An arginine stood out from a helix at the binding site of the target, a host attachment protein from Rhodobacterales, offering both a positive charge and a long aliphatic stem. Its partner was a minibinder of 93 residues. Both the target–binder structures and the binding outcomes drawn from them were computed, with nothing measured.

Target sequence, possibly one domain of the protein: MKQLVTWIVLANSREVSLAENRGPGKGVHLVEGQTWQAEPVELPRDEAGVGHSIAGPGKSAVEQKDPQHKAEMGLAKEVCDALAKAFTAKKFDRLILVAGPKMLGLLRSKIDDSLVPAIAGEIAKDLSAQPMDALERQIGEVIAV

Starting binder sequence: MRRRRREEIKRKYRRRLRTLLSYLNDPNFNPELFRFRIKWLIDMVAFEIEEDEDDDEELREFLEELLEYLQPIYEEFSTDEFDFRVFRVYRRQ

Modelled complex:
């Protein structure tokens, strides 16, 4: 009996990695060589951070977040393009998205229509730093691991 | 906002709504998965509204109408006592 292959996207604002489950009882394992990083975002190096008090914290945060937001959008797009290619190549059958709320929204917005039926679940938490056994427990609430 | 971008977004959501509703006729229908997919689409639409930098009023109205359509369906699915057959009668259109 052929088991479904489930890919788990583990994302934070700077980096995305993949984990995989190959069927019930097979556990969850990282997929080597499938990682993506956001473009580096350089903040002003002089006393620009000090200027945040004069321009207001919101303006300083907006300037940092605008370049950061573009980097996150690019990261999400790059990952979703790779997922669509891998799905067409039959590398996986089901997809689980794991990311904090903002990155999750970006991933959803970039997901190709062909992948939508393959989405089996989401976890609106950044679990990218979690050990694998904790991740397995969380994923086990969505599919049989 | 340019009319082409608005129409592309509207087409995307019409396709995704059509796909969602097609699950009601799937012989392997799974109510829990359907509930997830309703929520998924709701969250997508809400995010699209938040990301609208152009303040396109026509697009916003379309998205808000879509939310008004989806929210009651999702809320009815969230109760323990909801009978999915009753839902199908209400949403056959």

That arginine, R108, met W40, D43 and M44 of the binder's second helix. Toward one end of this helix, F36 and R37 lay along the target stretch from P117 to E122; toward the other, F47 covered the target's G105 and L106, and E51 reached its H69. The binder's first helix presented R15 and R16 to the target's D113. Each trial made one replacement in the parent, the best design up to that point, and was judged against it.

## Trial 1: F47->Q

The replacement F47->Q weakened predicted binding. The phenylalanine had rested on G105 and L106 of the target, where glycine's lack of a side chain lets a flat ring approach the helix. The variant could not be placed reliably, but a flexible, polar amide was probably a poor cover for this surface.

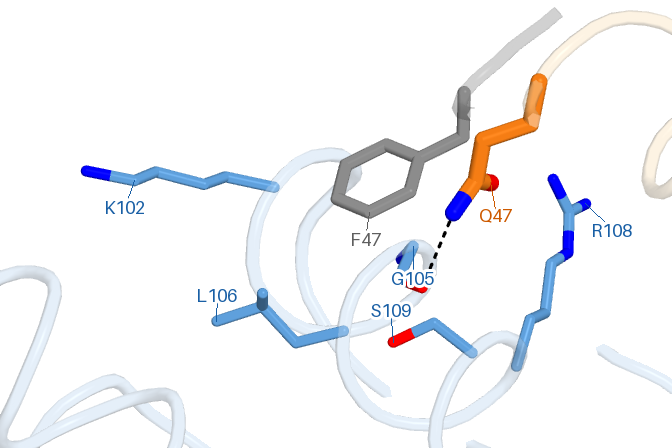
F47->Q beside the target's G105, L106 and S109, with the old side chain in gray, the new one in orange and target residues in blue. Each close-up shows one of several predicted models, with close polar atoms joined by dashes; only those that persist from model to model count as bonds in the text.

## Trial 2: W40->P

With W40->P, the modelled interface deteriorated sharply. Tryptophan had lain against the target's R108, V116, I119 and E122 and hydrogen-bonded to E122. No dependable arrangement emerged for the variant. Proline offers little surface and disrupts helical hydrogen bonding, so both packing and helix shape may have suffered.

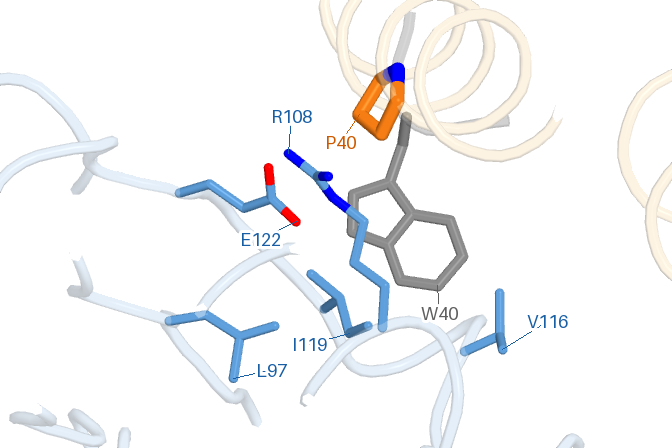
W40->P, laid onto the parent's pose, with the target's R108, V116, I119 and E122.

## Trial 3: L33->P

Predicted binding was reduced by L33->P. The leucine had no persistent contact with the target, and the variant's position was uncertain, so contacts did not explain the loss. Proline may have distorted the second helix just ahead of the binder's F36 and R37.

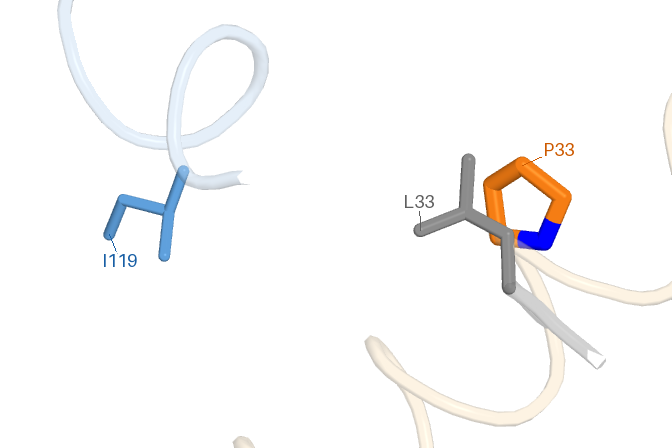
L33->P near the target's I119.

## Trial 4: R15->Q

R15->Q, in the first helix, gave weaker predicted binding. Arginine had formed a salt bridge with the target's D113, whereas the shorter, neutral glutamine only grazed that residue. The lost charge pairing was the likely cost.

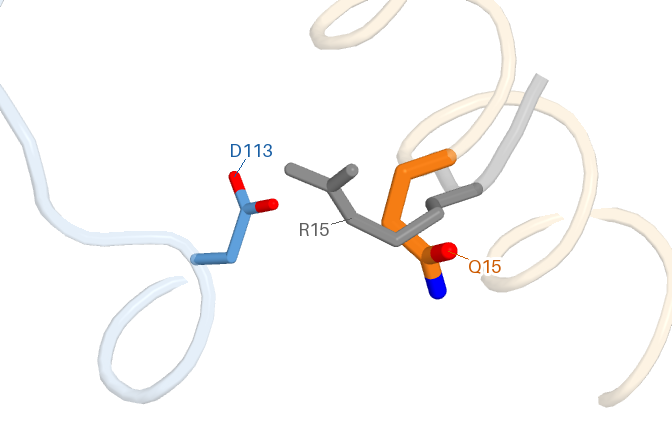
R15->Q opposite the target's D113.

## Trial 5: F47->Y

The modelled interface deteriorated after F47->Y. Tyrosine kept the ring that had covered the target's G105 and L106, yet the complex was no longer well defined. The added hydroxyl perhaps lacked room or a hydrogen-bonding partner, which suggested that aromatic character alone was insufficient.

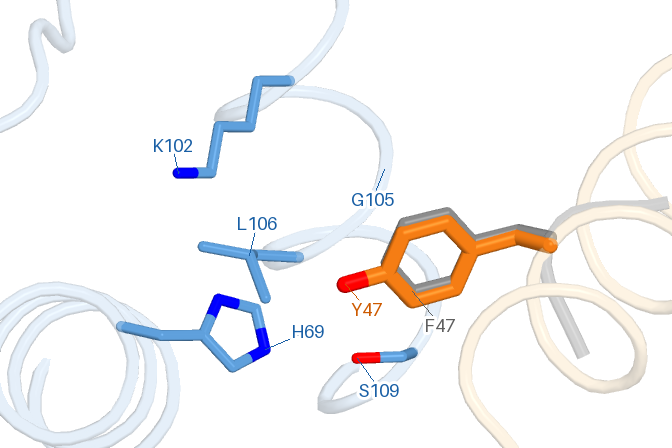
F47->Y with the target's H69, G105 and L106.

## Trial 6: R37->M

R37->M reduced predicted binding. Arginine had both leaned on the target's P117 and hydrogen-bonded to its backbone. Methionine is also long and flexible but has no side-chain donor, a plausible reason for the loss, although the variant's own contacts could not be established.

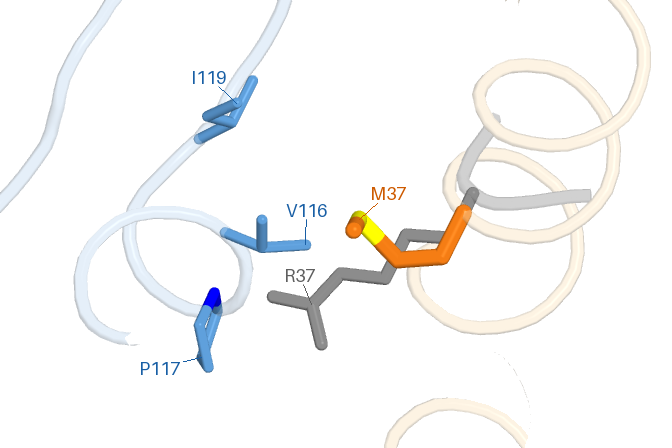
R37->M with the target's V116, P117 and I119.

## Trial 7: F36->N

Predicted binding became much weaker with F36->N. The ring had spread over the target's I119, A120, G121 and E122, where a loop runs into a strand and small residues leave a shallow surface. The variant found no clear binding position; asparagine was probably too small and polar to cover this stretch.

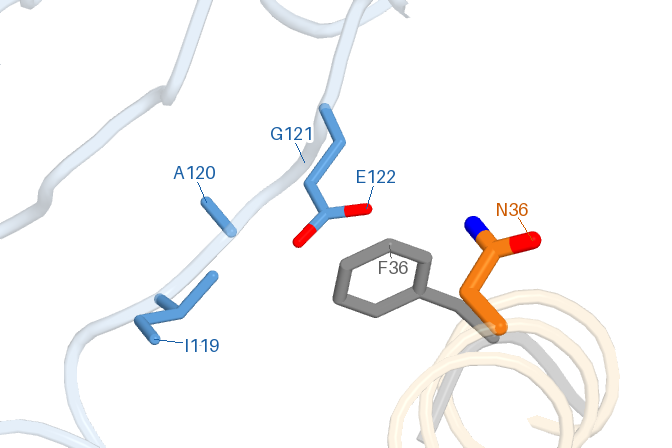
F36->N, laid onto the parent's pose, with the target's I119, A120, G121 and E122.

## Trial 8: R37->I

R37->I caused a large drop in predicted binding, and the variant's placement was unresolved. Like methionine, isoleucine could not donate arginine's hydrogen bond to the backbone of the target's P117. Its shorter reach and branching next to the main chain may explain the heavier penalty.

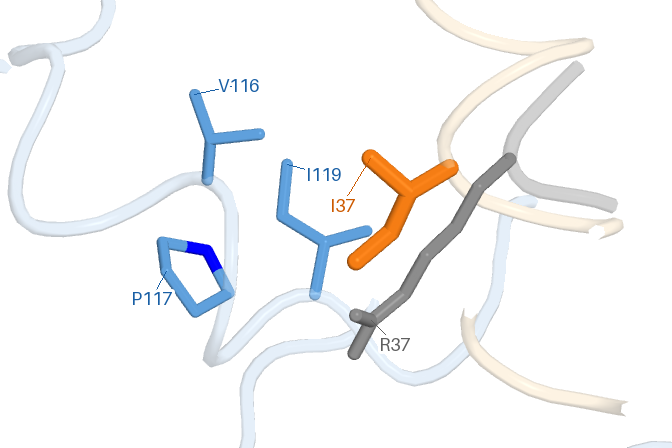
R37->I with the target's V116, P117 and I119.

## Trial 9: F36->S

The modelled interface deteriorated severely under F36->S. Serine had little with which to replace the ring over the target's I119 to E122, and the complex was again poorly determined. Together with asparagine, it pointed to a need for broad nonpolar surface here.

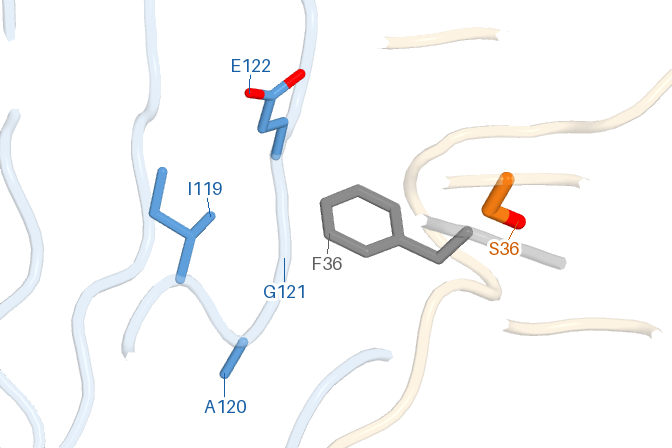
F36->S with the target's I119, A120, G121 and E122.

## Trial 10: F47->H

After F47->H, predicted binding was greatly reduced. Histidine is flat, but smaller and more polar than the ring that had rested on the target's G105 and L106. Burying its nitrogens there may have been costly, though no trustworthy geometry was available to show it.

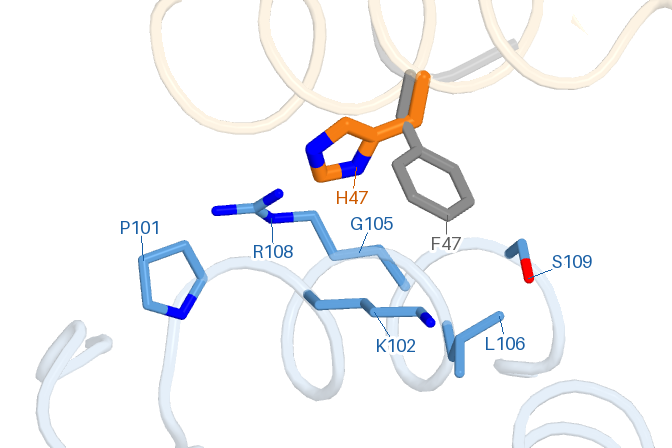
F47->H, laid onto the parent's pose, with the target's K102, G105, L106 and S109.

## Trial 11: W40->K

W40->K left predicted binding far weaker. Lysine could in principle have paired with the target's E122, but no settled complex resulted. It probably could not reproduce the ring's broad contact with the target's R108 and I119, and it would have brought a positive charge close to R108.

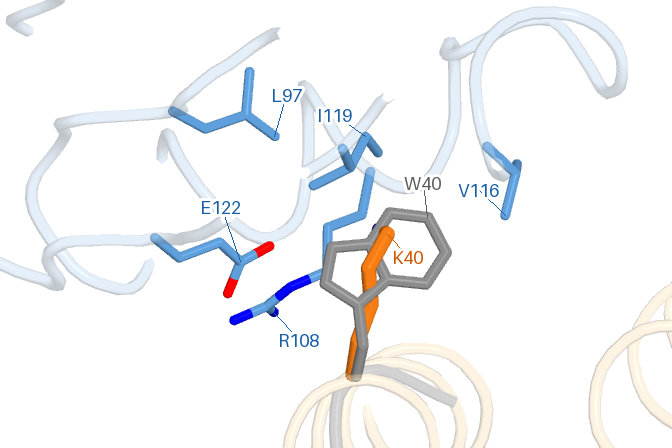
W40->K, laid onto the parent's pose, with the target's R108, V116, I119 and E122.

## Trial 12: F47->T

A steep decline in predicted binding followed F47->T. Threonine is short and branched, and it is less suited to helices than phenylalanine. The variant's orientation remained unclear, but the side chain seemed unlikely to span the target's G105 and L106 as the ring had.

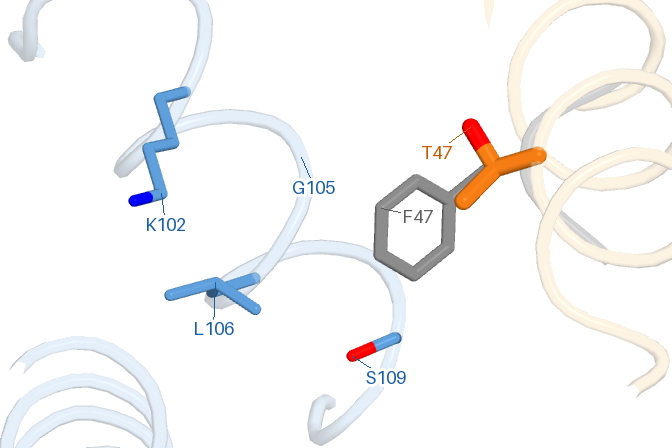
F47->T with the target's K102, G105, L106 and S109.

## Trial 13: R37->L

With R37->L, predicted binding was weaker, and the binder had no reliable placement. Leucine suits a helix, yet it fell short just as methionine and isoleucine had. The shared result suggested that nonpolar contact with the target's P117 could not substitute for arginine's polar tip and its hydrogen bond to the backbone.

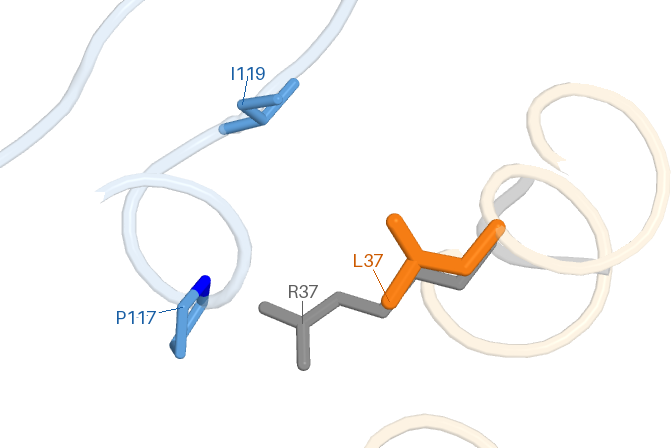
R37->L with the target's P117 and I119.

## Trial 14: E51->A

E51->A reduced predicted binding. Glutamate had hydrogen-bonded to the target's H69, which a methyl group cannot do. Although the variant's contacts were uncertain, the outcome suggested that this bond helped to secure the far end of the second helix.

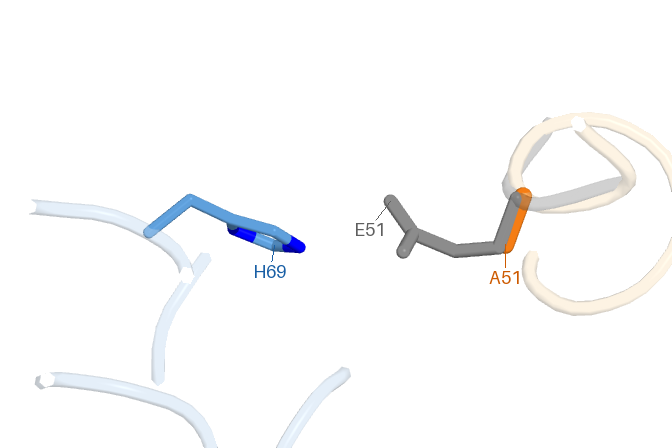
E51->A opposite the target's H69.

## Trial 15: F47->L

The modelled interface deteriorated greatly with F47->L, and no credible binding geometry remained. Leucine preserved hydrophobicity but lacked the flat face that had met the target's G105 and L106. Tyrosine and glutamine had cost less, so polarity alone could not account for the series; the patch appeared to favor phenylalanine's particular length and shape.

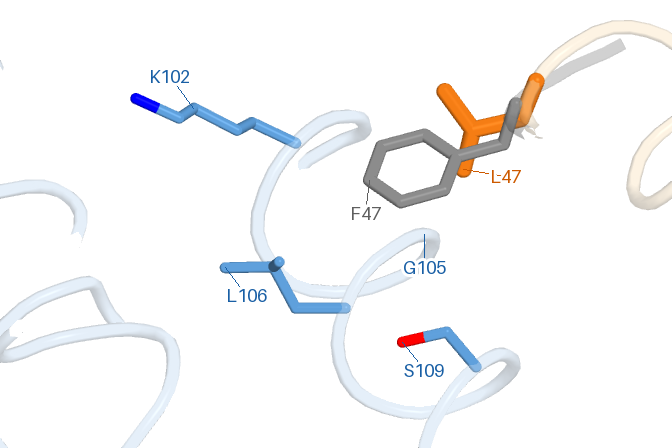
F47->L, laid onto the parent's pose, with the target's K102, G105, L106 and S109.

## Trial 16: D43->Y

Predicted binding weakened on making D43->Y. Aspartate had formed a salt bridge with the target's R108. Tyrosine can stack against arginine, but the variant's position was too doubtful to show any such contact. Removing the negative charge, adding bulk, or both may have been responsible.

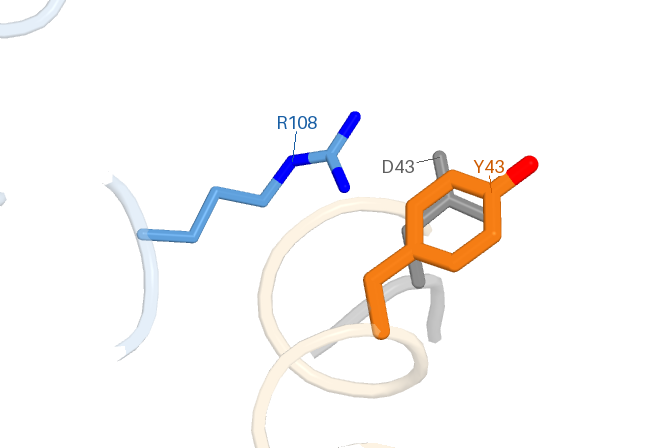
D43->Y beside the target's R108.

## Trial 17: W40->F

W40->F improved predicted binding, and the variant became the new parent. Phenylalanine still lay against the target's R108, I119 and E122, while giving up tryptophan's contact with V116 and its hydrogen bond to E122. The binder's D43 also came close to the target's E122, a normally unfavorable meeting of like charges.

These changes did not explain the gain, though the smaller ring may have seated more easily. Read alongside proline and lysine, the result suggested that aromatic packing mattered here and that the hydrogen bond was dispensable.

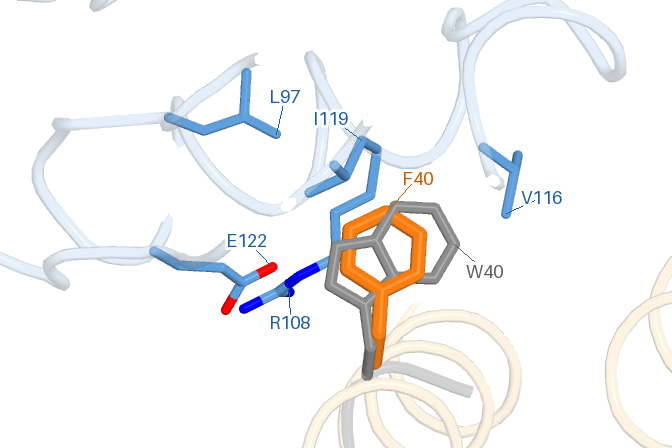
W40->F with the target's L97, R108, V116, I119 and E122.

## Trial 18: R15->F

Made in the parent carrying F40, R15->F gave weaker predicted binding and was not kept. The ring rested against the target's D113, but the salt bridge was gone. As with glutamine, proximity without positive charge appeared to serve this aspartate less well.

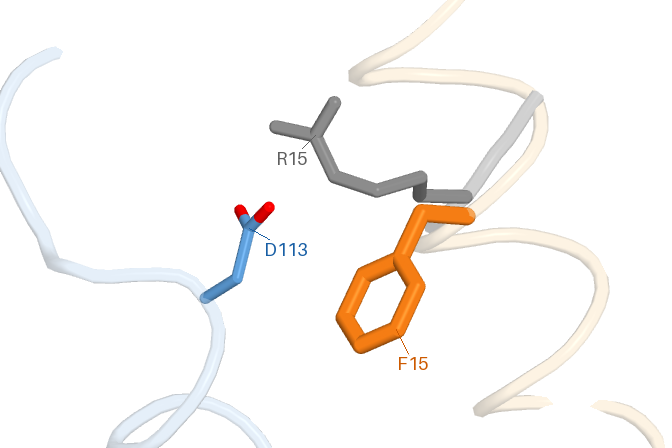
R15->F opposite the target's D113.

## Trial 19: M44->A

M44->A made predicted binding much stronger and was retained alongside F40. Alanine touched the target's R108, as methionine had, and the contacts that changed belonged to the binder's first helix. K12 gained a hydrogen bond to the backbone of the target's S109, and R16 gained one to the backbone of R108 while losing contact with V116. R15 now also pressed against the target's D113.

Methionine's bulk may have held the binder away from the target helix. A methyl group, which also favors helical structure, plausibly allowed a closer approach.

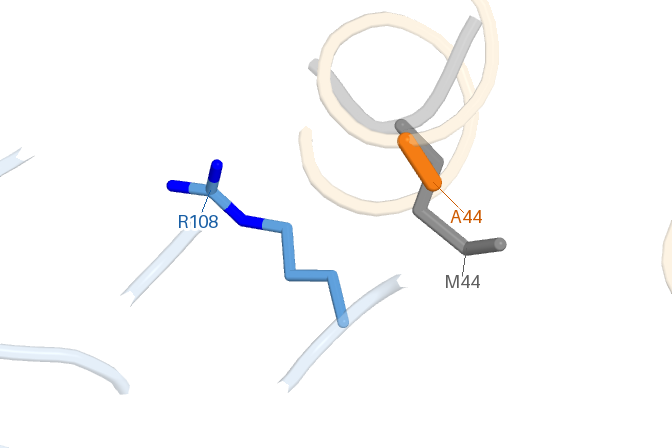
M44->A beside the target's R108.

## The resulting design

The best design overall combined W40->F and M44->A. Its predicted binding was much stronger than that of the starting binder, and its interface was modelled with confidence.

Final binder sequence: MRRRRREEIKRKYRRRLRTLLSYLNDPNFNPELFRFRIKFLIDAVAFEIEEDEDDDEELREFLEELLEYLQPIYEEFSTDEFDFRVFRVYRRQ

In this complex, F40 touched the target's V116 as well as R108, I119 and E122. The target's S109 also contacted the binder's F47 and hydrogen-bonded to its E48, a residue no trial tested.

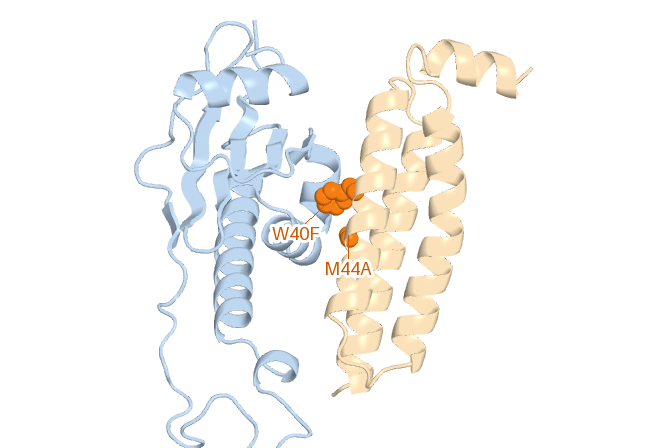
The whole final complex, with the target in pale blue, the binder in pale orange and the side chains that differ from the start as orange spheres.

## What the target favored

The predictions favored phenylalanine at three positions along the binder's second helix: 36, over the target's I119, G121 and E122; 40, between its R108 and I119; and 47, against its G105 and L106. Position 47 accepted none of the alternatives tried, even tyrosine or leucine. Among these rings, position 44 did much better with a small alanine facing the target's R108 than with methionine.

Around this core, the predictions favored matched polar partners: arginine at 15 for the target's D113, arginine at 37 for the backbone of its P117, aspartate at 43 for its R108 and glutamate at 51 for its H69. The binder's K12 and R16 added hydrogen bonds to the target backbone, although neither was varied. The choices to avoid, on this computed evidence, were proline in the second helix, small or polar side chains in place of the rings, long methionine at 44, and neutral residues in place of the charged partners.